# Editing an antibody Fv against a bacterial DUF5615 domain-containing protein

The target is a bacterial DUF5615 domain-containing protein: MRILLDENVDRRLKRDFTGGHEVVTVAEAGWVGKSNGEFLKLAEREFDVLLSTDKGIPHQQNLSGFDLTVLLLRARSNAYEDLAPLMDEVNAALESVESGTVVRISSDR

The starting Fv, with heavy (H:) and light (L:) chains each numbered sequentially, is: VH: QVQLQQPGAELVKPGASVKLSCKASGYTFTSYPMHWVKQRPGRGLEWIGRINTYNGKAKYNEKFKSKATLTVDKPSSTAYMQLSSLTSEDSAVYYCARMPVIEIGRTDYWGQGTTLTVSS VL: QAVVTQESALTTSPGETVTLTCRSSTGPIGLGILANWVQEKPDHLFTGLIGGTNIRDPGVPARFSGSLIGDKAALTITGAQTEDEAIYFCALYYSKRFVFGGGTKLTVL

A model of the two together, with the target as the first chain:
């Protein structure tokens, strides 16, 4: 699948994806500084999945109309060391993602 | 090097079904969707649909929803399109294509096409 | 039911600048509708030229450029060459779907 890493997601997470995905950062796409509304429309056009830590996305936007799945990570911080342990769960979730949904993945389990 | 390999020709009878293949090489097959396109002489190109090569979910042009079924075989890096209840209207060249739209440094790749002839 | 309209044929000469246009029946291009340009040469040889309305594919000669002119997408060939004689398709992209135009036959005499 084509996966977009949100601006606040450490690019080193690219190496932790399994299953043969194309993983692109917001910086690589040239979309740094977009509003959430603009950003989600751009992401929907060419990506299947958005990986983000911005818990505001589900509250600010109606995702049910988007052909996009959002994986929302919650950890102690956005540091790689805190996000990387969630990647086993991210890779498992990628097996059954549905368009227009938010999948929440947390280290508080 | 990216390649999309298709059989050159298929000859089938009206009312039959056919399964056209598209074997990908030179990239990670599951990373990109696969598109299918129909070309009839003098009629330009028609988009049939696309398939998510990772999870097998497809989206179709409404015109083709009852005609075409898109599938993938991940181990062989092969996409398939089955066309059902064939008529002379289905005689065309069919392409598989990897067509990223918003990506710097990406290139469209097209198969050579399969010429399907529906003849009694 | 979108209809994509292109000139059926255009004639130019080596060294001349020629512009091919693409119009959508559903609204202006660039308001959530993107244009790709694809070249067809004999024996069904397809080459991508332009994606995202104005992004030249790698290895495509600099004489090819994509733009918006009013409500239409445009492919401009600055200094046409004899090898540019081909059929040029506009492919409109929206919501992960494509709609193709009928193609423009470019003759270079």
């Amino acid at each position: 699948m084509r996966i977009l890493l949100d601006e606040n997601v450490d690019r080193r997470l690219k190496r932790d994806f399994t299953g043969g995905h194309e993983v692109v950062t917001v910086a690589e796409a040239g979309w740094v500084g977009k509003s959430n509304g603009e950003f989600l429309k751009l992401a929907e056009r060419e990506f299947d999945v958005l990986l983000s830590t911005d818990k505001g996305i589900p509250h600010q936007q109606n995702l049910s109309g988007f052909d996009l799945t959002v994986l929302l990570l919650r950890a102690r911080s956005n540091a790689y060391e805190d996000l990387a342990p969630l990647m086993d769960e991210v890779n498992a979730a990628l097996e059954s993602v549905e368009s227009g949904t938010v999948v929440r993945i947390s280290s508080d389990r | 090097q990216v390649q999309l390999q298709q059989p050159g020709a298929e000859l089938v009878k009206p009312g039959a079904s056919v399964k056209l293949s598209c074997k990908a090489s030179g990239y990670t097959f599951t990373s990109y969707p696969m598109h299918w396109v129909k070309q009839r002489p003098g009629r330009g190109l028609e988009w049939i649909g696309r398939i998510n090569t990772y999870n097998g979910k497809a989206k179709y042009n409404e015109k083709f929803k009852s005609k075409a079924t898109l599938t993938v075989d991940k181990p062989s890096s092969t996409a398939y399109m089955q066309l059902s209840s064939l008529t002379s209207e289905d005689s065309a060249v069919y392409y598989c294509a990897r067509m990223p739209v918003i990506e710097i440094g990406r290139t469209d790749y097209w198969g050579q096409g399969t010429t399907l002839t529906v003849s009694s | 039911q979108a209809v994509v309209t292109q000139e059926s044929a255009l004639t130019t000469s080596p060294g001349e600048t020629v512009t091919l246009t693409c119009r959508s029946s559903t609204g202006p291009i660039g308001l959530g509708i993107l244009a790709n340009w694809v070249q067809e040469k004999p024996d069904h040889l397809f080459t991508g030229l332009i994606g995202g309305t104005n992004i030249r594919d790698p290895g495509v000669p600099a004489r090819f450029s994509g733009s918006l002119i009013g409500d239409k997408a445009a492919l401009t060939i600055t200094g046409a060459q004899t090898e540019d004689e081909a059929i040029y398709f506009c492919a409109l992209y929206y919501s992960k779907r494509f709609v193709f135009g009928g193609g423009t036959k470019l003759t270079v005499l």

All structures and binding effects here are computed predictions that still require experimental testing.

## Candidate 1

The edit is H:serine 31 to asparagine, in CDR-H1. The serine hydrogen-bonds to the backbone of target Gly20, His21 and Glu22 and rests against the latter two.

Predicted binding is greatly reduced, and the starting design remains the template. No reliable binding geometry emerges, but the longer side chain probably does not fit so close to the target backbone.

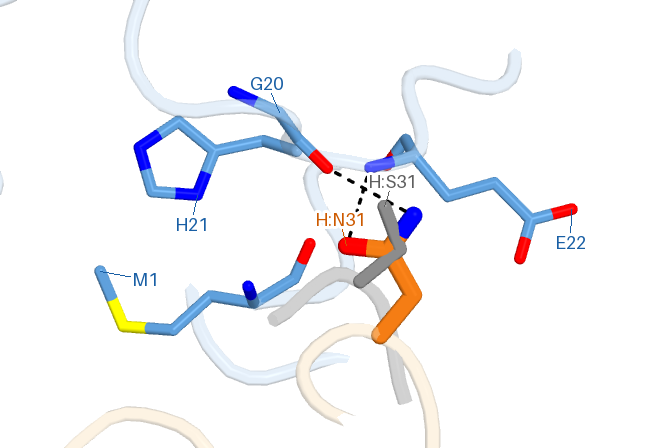
H:serine 31 to asparagine, with the old side chain gray, the new one orange and target Met1, Gly20, His21 and Glu22 blue. These views use one predicted model apiece and draw its polar contacts as dashes; only those that persist from model to model count as bonds in the text.

## Candidate 2

This candidate combines H:tyrosine 32 to asparagine, H:tyrosine 54 to aspartate and L:leucine 34 to phenylalanine. On the target, H:Tyr32 contacts Arg2 and Glu22, and L:Leu34 contacts Arg45. H:Tyr54 covers Met1, Gly19, His21 and Glu95, hydrogen-bonding to the last.

It ranks far lower, with an uncertain placement. Losing two aromatic surfaces and bringing an acid near target Glu95 could both contribute.

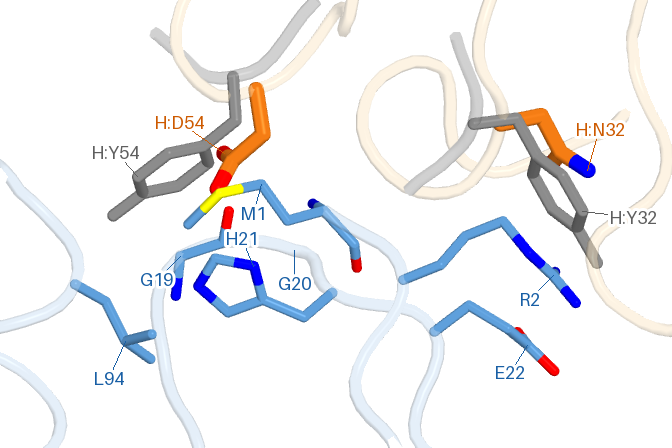
H:tyrosine 54 to aspartate and H:tyrosine 32 to asparagine, overlaid on the template's pose near target Met1, Arg2, His21 and Glu22.

## Candidate 3

The edit is L:lysine 96 to arginine, in CDR-L3. The lysine forms salt bridges with target Asp48 and Asp67, hydrogen-bonds to the Phe47 and Asp67 backbone, and lies against Arg45.

The exchange is predicted to be severely damaging, and the new contacts cannot be assigned. Since the charge is conserved, shape probably matters: a broad guanidinium may not fit where a compact ammonium does.

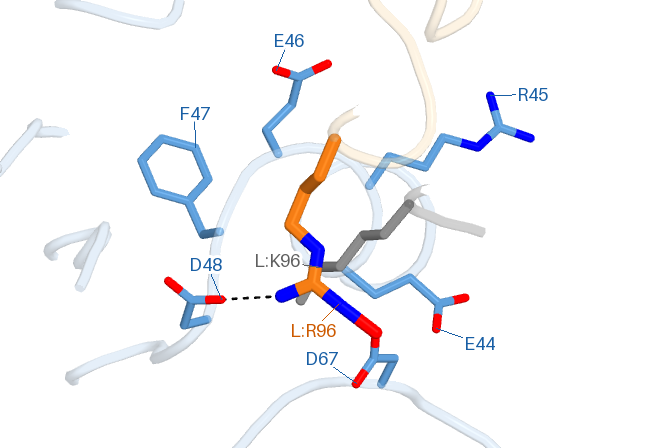
L:lysine 96 to arginine beside target Arg45, Phe47, Asp48 and Asp67.

## Candidate 4

Here H:serine 31 to threonine and H:arginine 50 to tyrosine join L:lysine 96 to arginine. The serine binds the target backbone from Gly20 to Glu22, and both basic residues pair with target Asp67.

The candidate ranks far lower and yields no dependable complex. The light-chain edit, already damaging alone, may be explanation enough, so the other two cannot be judged.

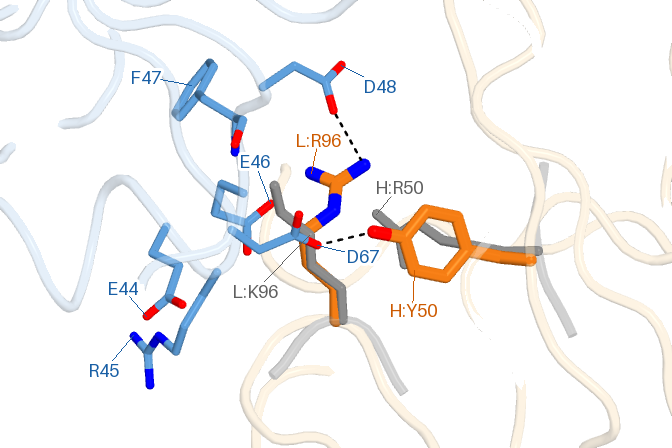
L:lysine 96 to arginine and H:arginine 50 to tyrosine near target Asp48 and Asp67.

## Candidate 5

The edits are H:threonine 30 to leucine, H:serine 31 to threonine and L:tyrosine 93 to glutamate. All three original residues hydrogen-bond to target backbone: H:Thr30 at Met1 and Gly20, H:Ser31 from Gly20 to Glu22, and L:Tyr93 at Arg45, against which it also lies.

Predicted binding is sharply reduced, and the Fv's position is unresolved. Lost hydroxyl groups at H:30 and L:93 and crowding at H:31 are plausible causes.

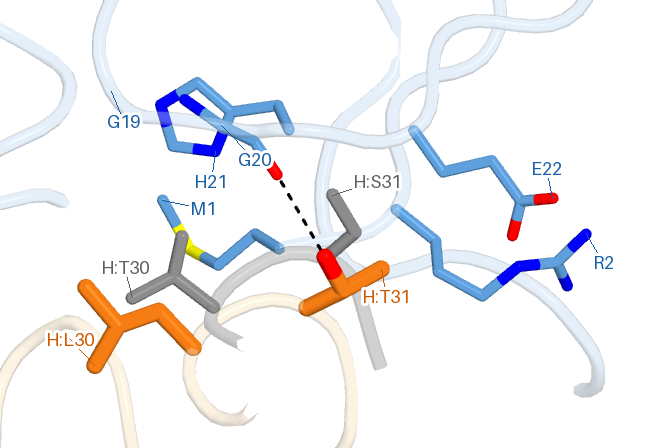
H:serine 31 to threonine and H:threonine 30 to leucine beside target Met1, Gly20, His21 and Glu22.

## Candidate 6

This candidate carries H:threonine 30 to alanine, H:tyrosine 54 to serine and L:leucine 34 to phenylalanine. The threonine bonds to target Met1 and Gly20, the tyrosine covers the patch around Met1 and His21, and the leucine meets Arg45.

Together they are predicted to be strongly damaging. Without a trustworthy structure the cause is open, although this set shares with candidate 2 both the loss of the H:54 ring and the bulkier L:34.

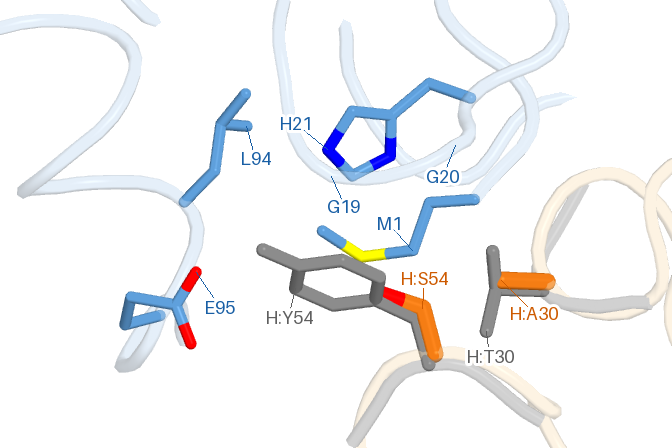
H:tyrosine 54 to serine and H:threonine 30 to alanine, overlaid on the template's pose near target Met1, Gly20, His21 and Glu95.

## Candidate 7

The edit is H:threonine 28 to leucine, at a CDR-H1 position touching target Gly20.

Predicted binding is essentially unchanged, and the template is kept. Leucine makes the same contact, while H:Thr30 settles against Gly20 and H:Ser31 loses its bond to the target His21 backbone. The H:28 hydroxyl appears dispensable.

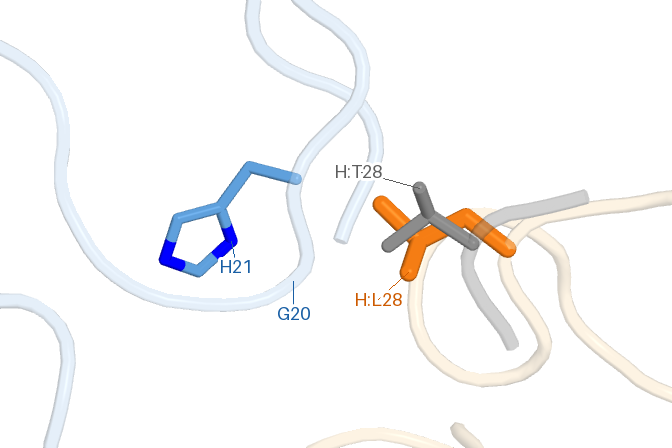
H:threonine 28 to leucine beside target Gly20 and His21.

## Candidate 8

The edit is H:isoleucine 102 to serine, in CDR-H3. The isoleucine lies against target Trp31, Arg45 and Glu46, and its backbone hydrogen-bonds to Glu46.

The candidate ranks higher and becomes the template. Serine stays against Glu46 and hydrogen-bonds to target Arg2. Neighboring H:Glu103 loses its salt bridge to Arg2 but also escapes the like charge of target Glu22. A small polar residue may suit this charged surface better, or the benefit may lie in the loop's readjustment.

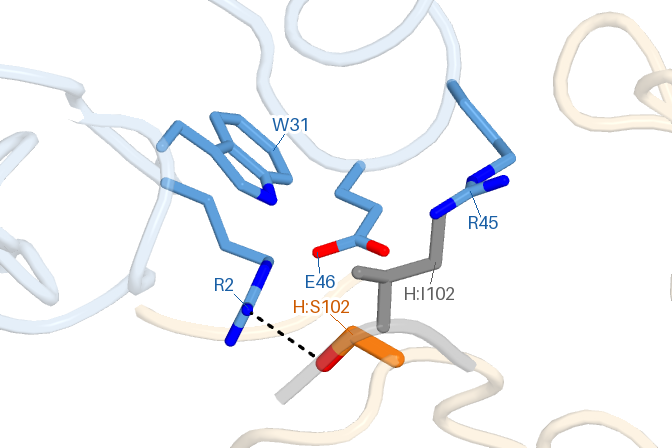
H:isoleucine 102 to serine among target Arg2, Trp31, Arg45 and Glu46.

## Candidate 9

The edits are H:serine 31 to asparagine, H:asparagine 52 to phenylalanine and H:isoleucine 104 to valine. The serine bonds to target Gly20, the asparagine contacts Met1, and the isoleucine only grazes Arg2, Glu22, Val24 and Ala29.

Predicted binding is much reduced, with no credible arrangement to inspect. Asparagine at H:31, damaging by itself in candidate 1, could account for this.

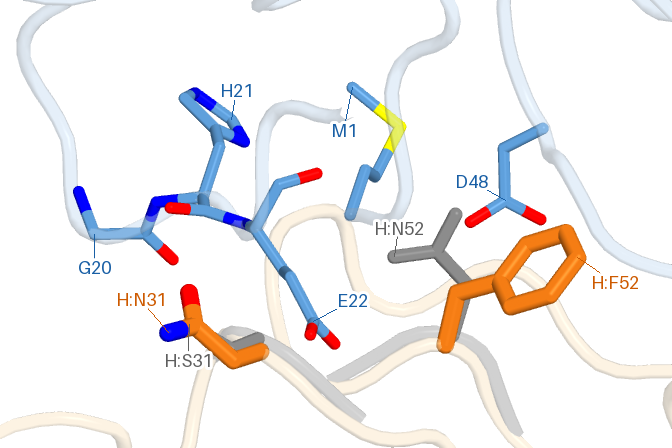
H:serine 31 to asparagine and H:asparagine 52 to phenylalanine, overlaid on the template's pose near target Met1, Gly20, His21 and Glu22.

## Candidate 10

This candidate combines H:serine 31 to alanine, H:tyrosine 54 to phenylalanine and L:leucine 31 to glutamate. The serine bonds to target Gly20 through both backbone and hydroxyl. In this template the tyrosine covers target Met1, Gly19, His21, Leu94 and Glu95, while the leucine has no lasting contact.

The set is predicted to be highly advantageous, and all three edits enter the template. H:Ala31 keeps the backbone bond and the fit against target His21 and Glu22, H:Phe54 covers the same patch, and L:Glu31 finds no steady partner. Shedding hydroxyls that are costly to bury may help, but the contacts neither explain the size of the gain nor single out one edit.

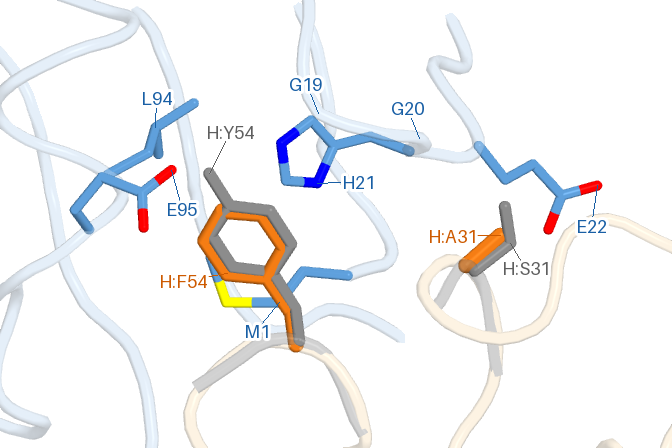
H:tyrosine 54 to phenylalanine and H:serine 31 to alanine with target Met1, Gly20, His21, Leu94 and Glu95.

## Candidate 11

The edit is H:isoleucine 104 to valine, at a CDR-H3 position that now rests on target Val24.

It is predicted to be tolerated without benefit and is not carried forward. Valine just brushes target Val24, Glu28 and Ala29, suggesting that the missing methyl group contributes little.

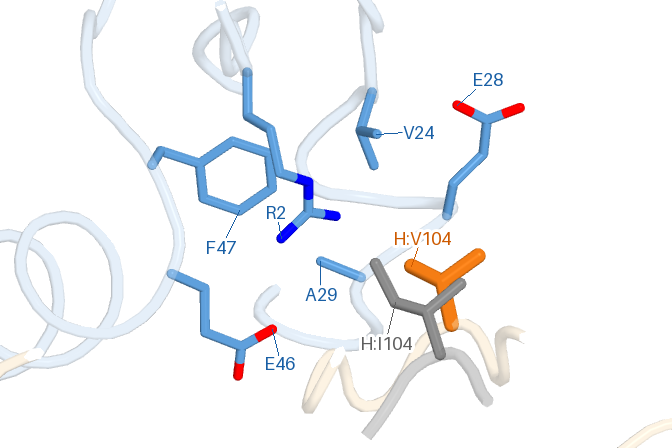
H:isoleucine 104 to valine near target Val24, Glu28 and Ala29.

## Candidate 12

The edits are H:glycine 105 to serine, H:arginine 106 to threonine and L:glycine 32 to leucine. The arginine forms a salt bridge with target Glu22, and neither glycine has a persistent contact.

The candidate ranks about level with the template, which is retained. The salt bridge disappears, but L:Leu32 reaches target Lys41, H:Ser102 gains hydrogen bonds to Arg2 and Glu46, and H:Ile104 meets Glu28. These gains may offset the loss, or the bridge may be worth little.

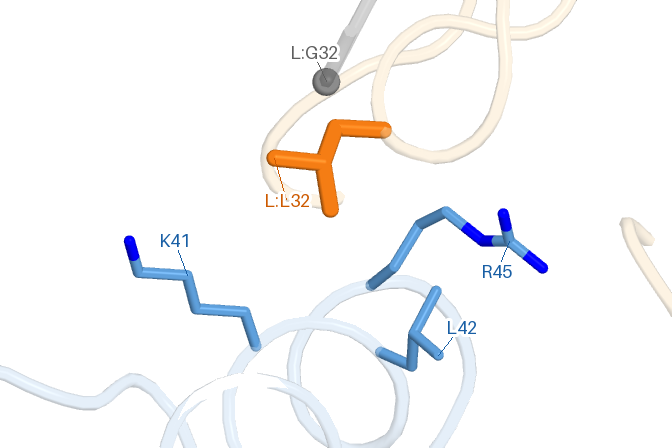
L:glycine 32 to leucine near target Lys41, Leu42 and Arg45.

## Candidate 13

The edit is H:alanine 31 to leucine. The alanine sits against target His21 and Glu22, with its backbone bonded to Gly20.

Predicted binding is greatly reduced. Leucine still touches His21 and Glu22, but the backbone bond is lost, as are the bonds from H:Thr30 to target Gly19 and Gly20 and the H:Thr28 contact. New CDR-H2 contacts with target Asp67, Val97 and Glu98 do not compensate. The larger side chain probably levers CDR-H1 away, consistent with the result for asparagine.

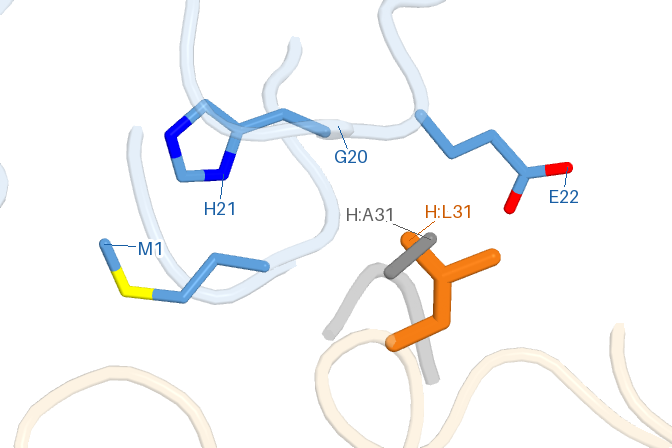
H:alanine 31 to leucine beside target Gly20, His21 and Glu22.

## Candidate 14

This candidate carries H:asparagine 55 to leucine, H:glutamate 103 to threonine and H:glycine 105 to serine. The asparagine, in CDR-H2, only skims target Met1, and the other two lack steady contacts.

Predicted binding is improved, and the candidate becomes the template. H:Leu55 lies against target Met1 and Val97, while H:Thr103 and H:Ser105 lightly touch Glu46 and Arg2, respectively. H:Arg50 shifts its salt bridge from target Asp48 to Asp67. Added nonpolar contact and one less acid near target Glu46 are both plausible reasons, but their effects cannot be separated.

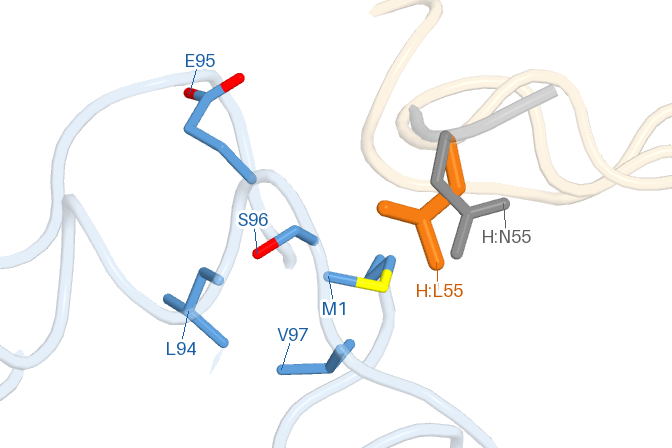
H:asparagine 55 to leucine near target Met1 and Val97.

## Candidate 15

The edit is H:threonine 103 to serine, where the threonine makes only glancing contact with target Glu46.

Predicted binding is about the same, so threonine stays. Serine hydrogen-bonds to Glu46 through both backbone and side chain, but these bonds may merely replace ones made with water.

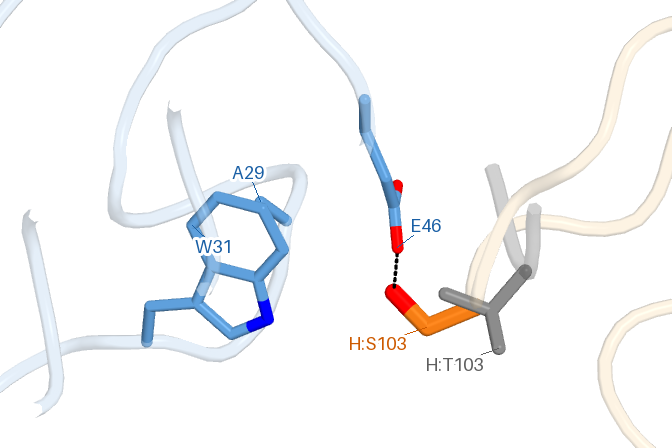
H:threonine 103 to serine near target Ala29, Trp31 and Glu46.

## Candidate 16

The edits are H:tyrosine 32 to arginine, H:phenylalanine 54 to tyrosine and H:leucine 55 to phenylalanine. H:Tyr32 touches and hydrogen-bonds to target Glu22. H:Phe54 covers the patch around target Met1, His21 and Leu94, and H:Leu55 contacts Met1 and Val97.

The candidate ranks far lower and is dropped. H:Arg32 pairs with Glu22 but approaches the positive charge of target Arg2. H:Tyr54 bonds to target Glu95 and leaves Leu94, while H:Phe55 adds contact with Glu95. Elsewhere, H:Thr30, H:Arg50 and H:Asn52 lose interactions with target Gly19, Asp67 and Met1, respectively. Charge repulsion and crowding around Met1 may both contribute.

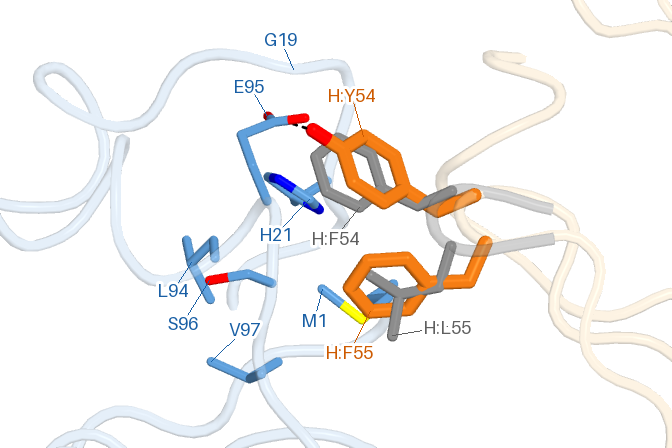
H:phenylalanine 54 to tyrosine and H:leucine 55 to phenylalanine with target Met1, Leu94, Glu95 and Val97.

## What the target wants from a binder

The best design overall is candidate 14, which ranks far above the start: VH: QVQLQQPGAELVKPGASVKLSCKASGYTFTAYPMHWVKQRPGRGLEWIGRINTFLGKAKYNEKFKSKATLTVDKPSSTAYMQLSSLTSEDSAVYYCARMPVSTISRTDYWGQGTTLTVSS VL: QAVVTQESALTTSPGETVTLTCRSSTGPIGEGILANWVQEKPDHLFTGLIGGTNIRDPGVPARFSGSLIGDKAALTITGAQTEDEAIYFCALYYSKRFVFGGGTKLTVL

Its confidently modelled complex carries H:Ala31, H:Phe54, H:Leu55, H:Ser102, H:Thr103, H:Ser105 and L:Glu31.

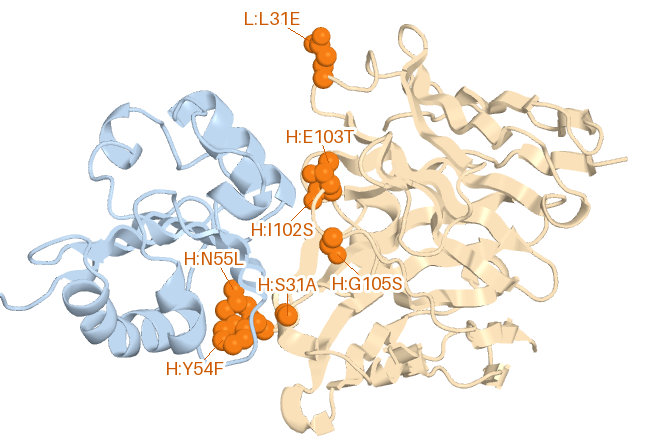
The final complex, with the target pale blue, the binder pale orange and side chains that differ from the start as orange spheres.

The predictions favor a CDR-H1 that lies close along the target backbone around Gly20, held by H:Thr30 and a very small residue, alanine or serine, at H:31. Around target Met1, Leu94 and Val97 they favor nonpolar cover from H:Phe54 and H:Leu55, although each arrives alongside other edits. At target Asp48 and Asp67 they favor lysine at L:96, with H:Arg50 adding a salt bridge and L:Tyr93 and L:Leu34 resting on nearby Arg45. Beside target Glu46, small polar serine is preferred to isoleucine at H:102.

The edits tried at H:28 and from H:103 to H:106 suggest more latitude there, and extra hydrogen bonds at H:103 bring no predicted gain. The clearest things to avoid are a larger residue at H:31 and arginine at L:96. On the weaker evidence of combined edits, the predictions also disfavor removing the ring at H:54, enlarging L:34 and placing a positive charge at H:32, next to target Arg2.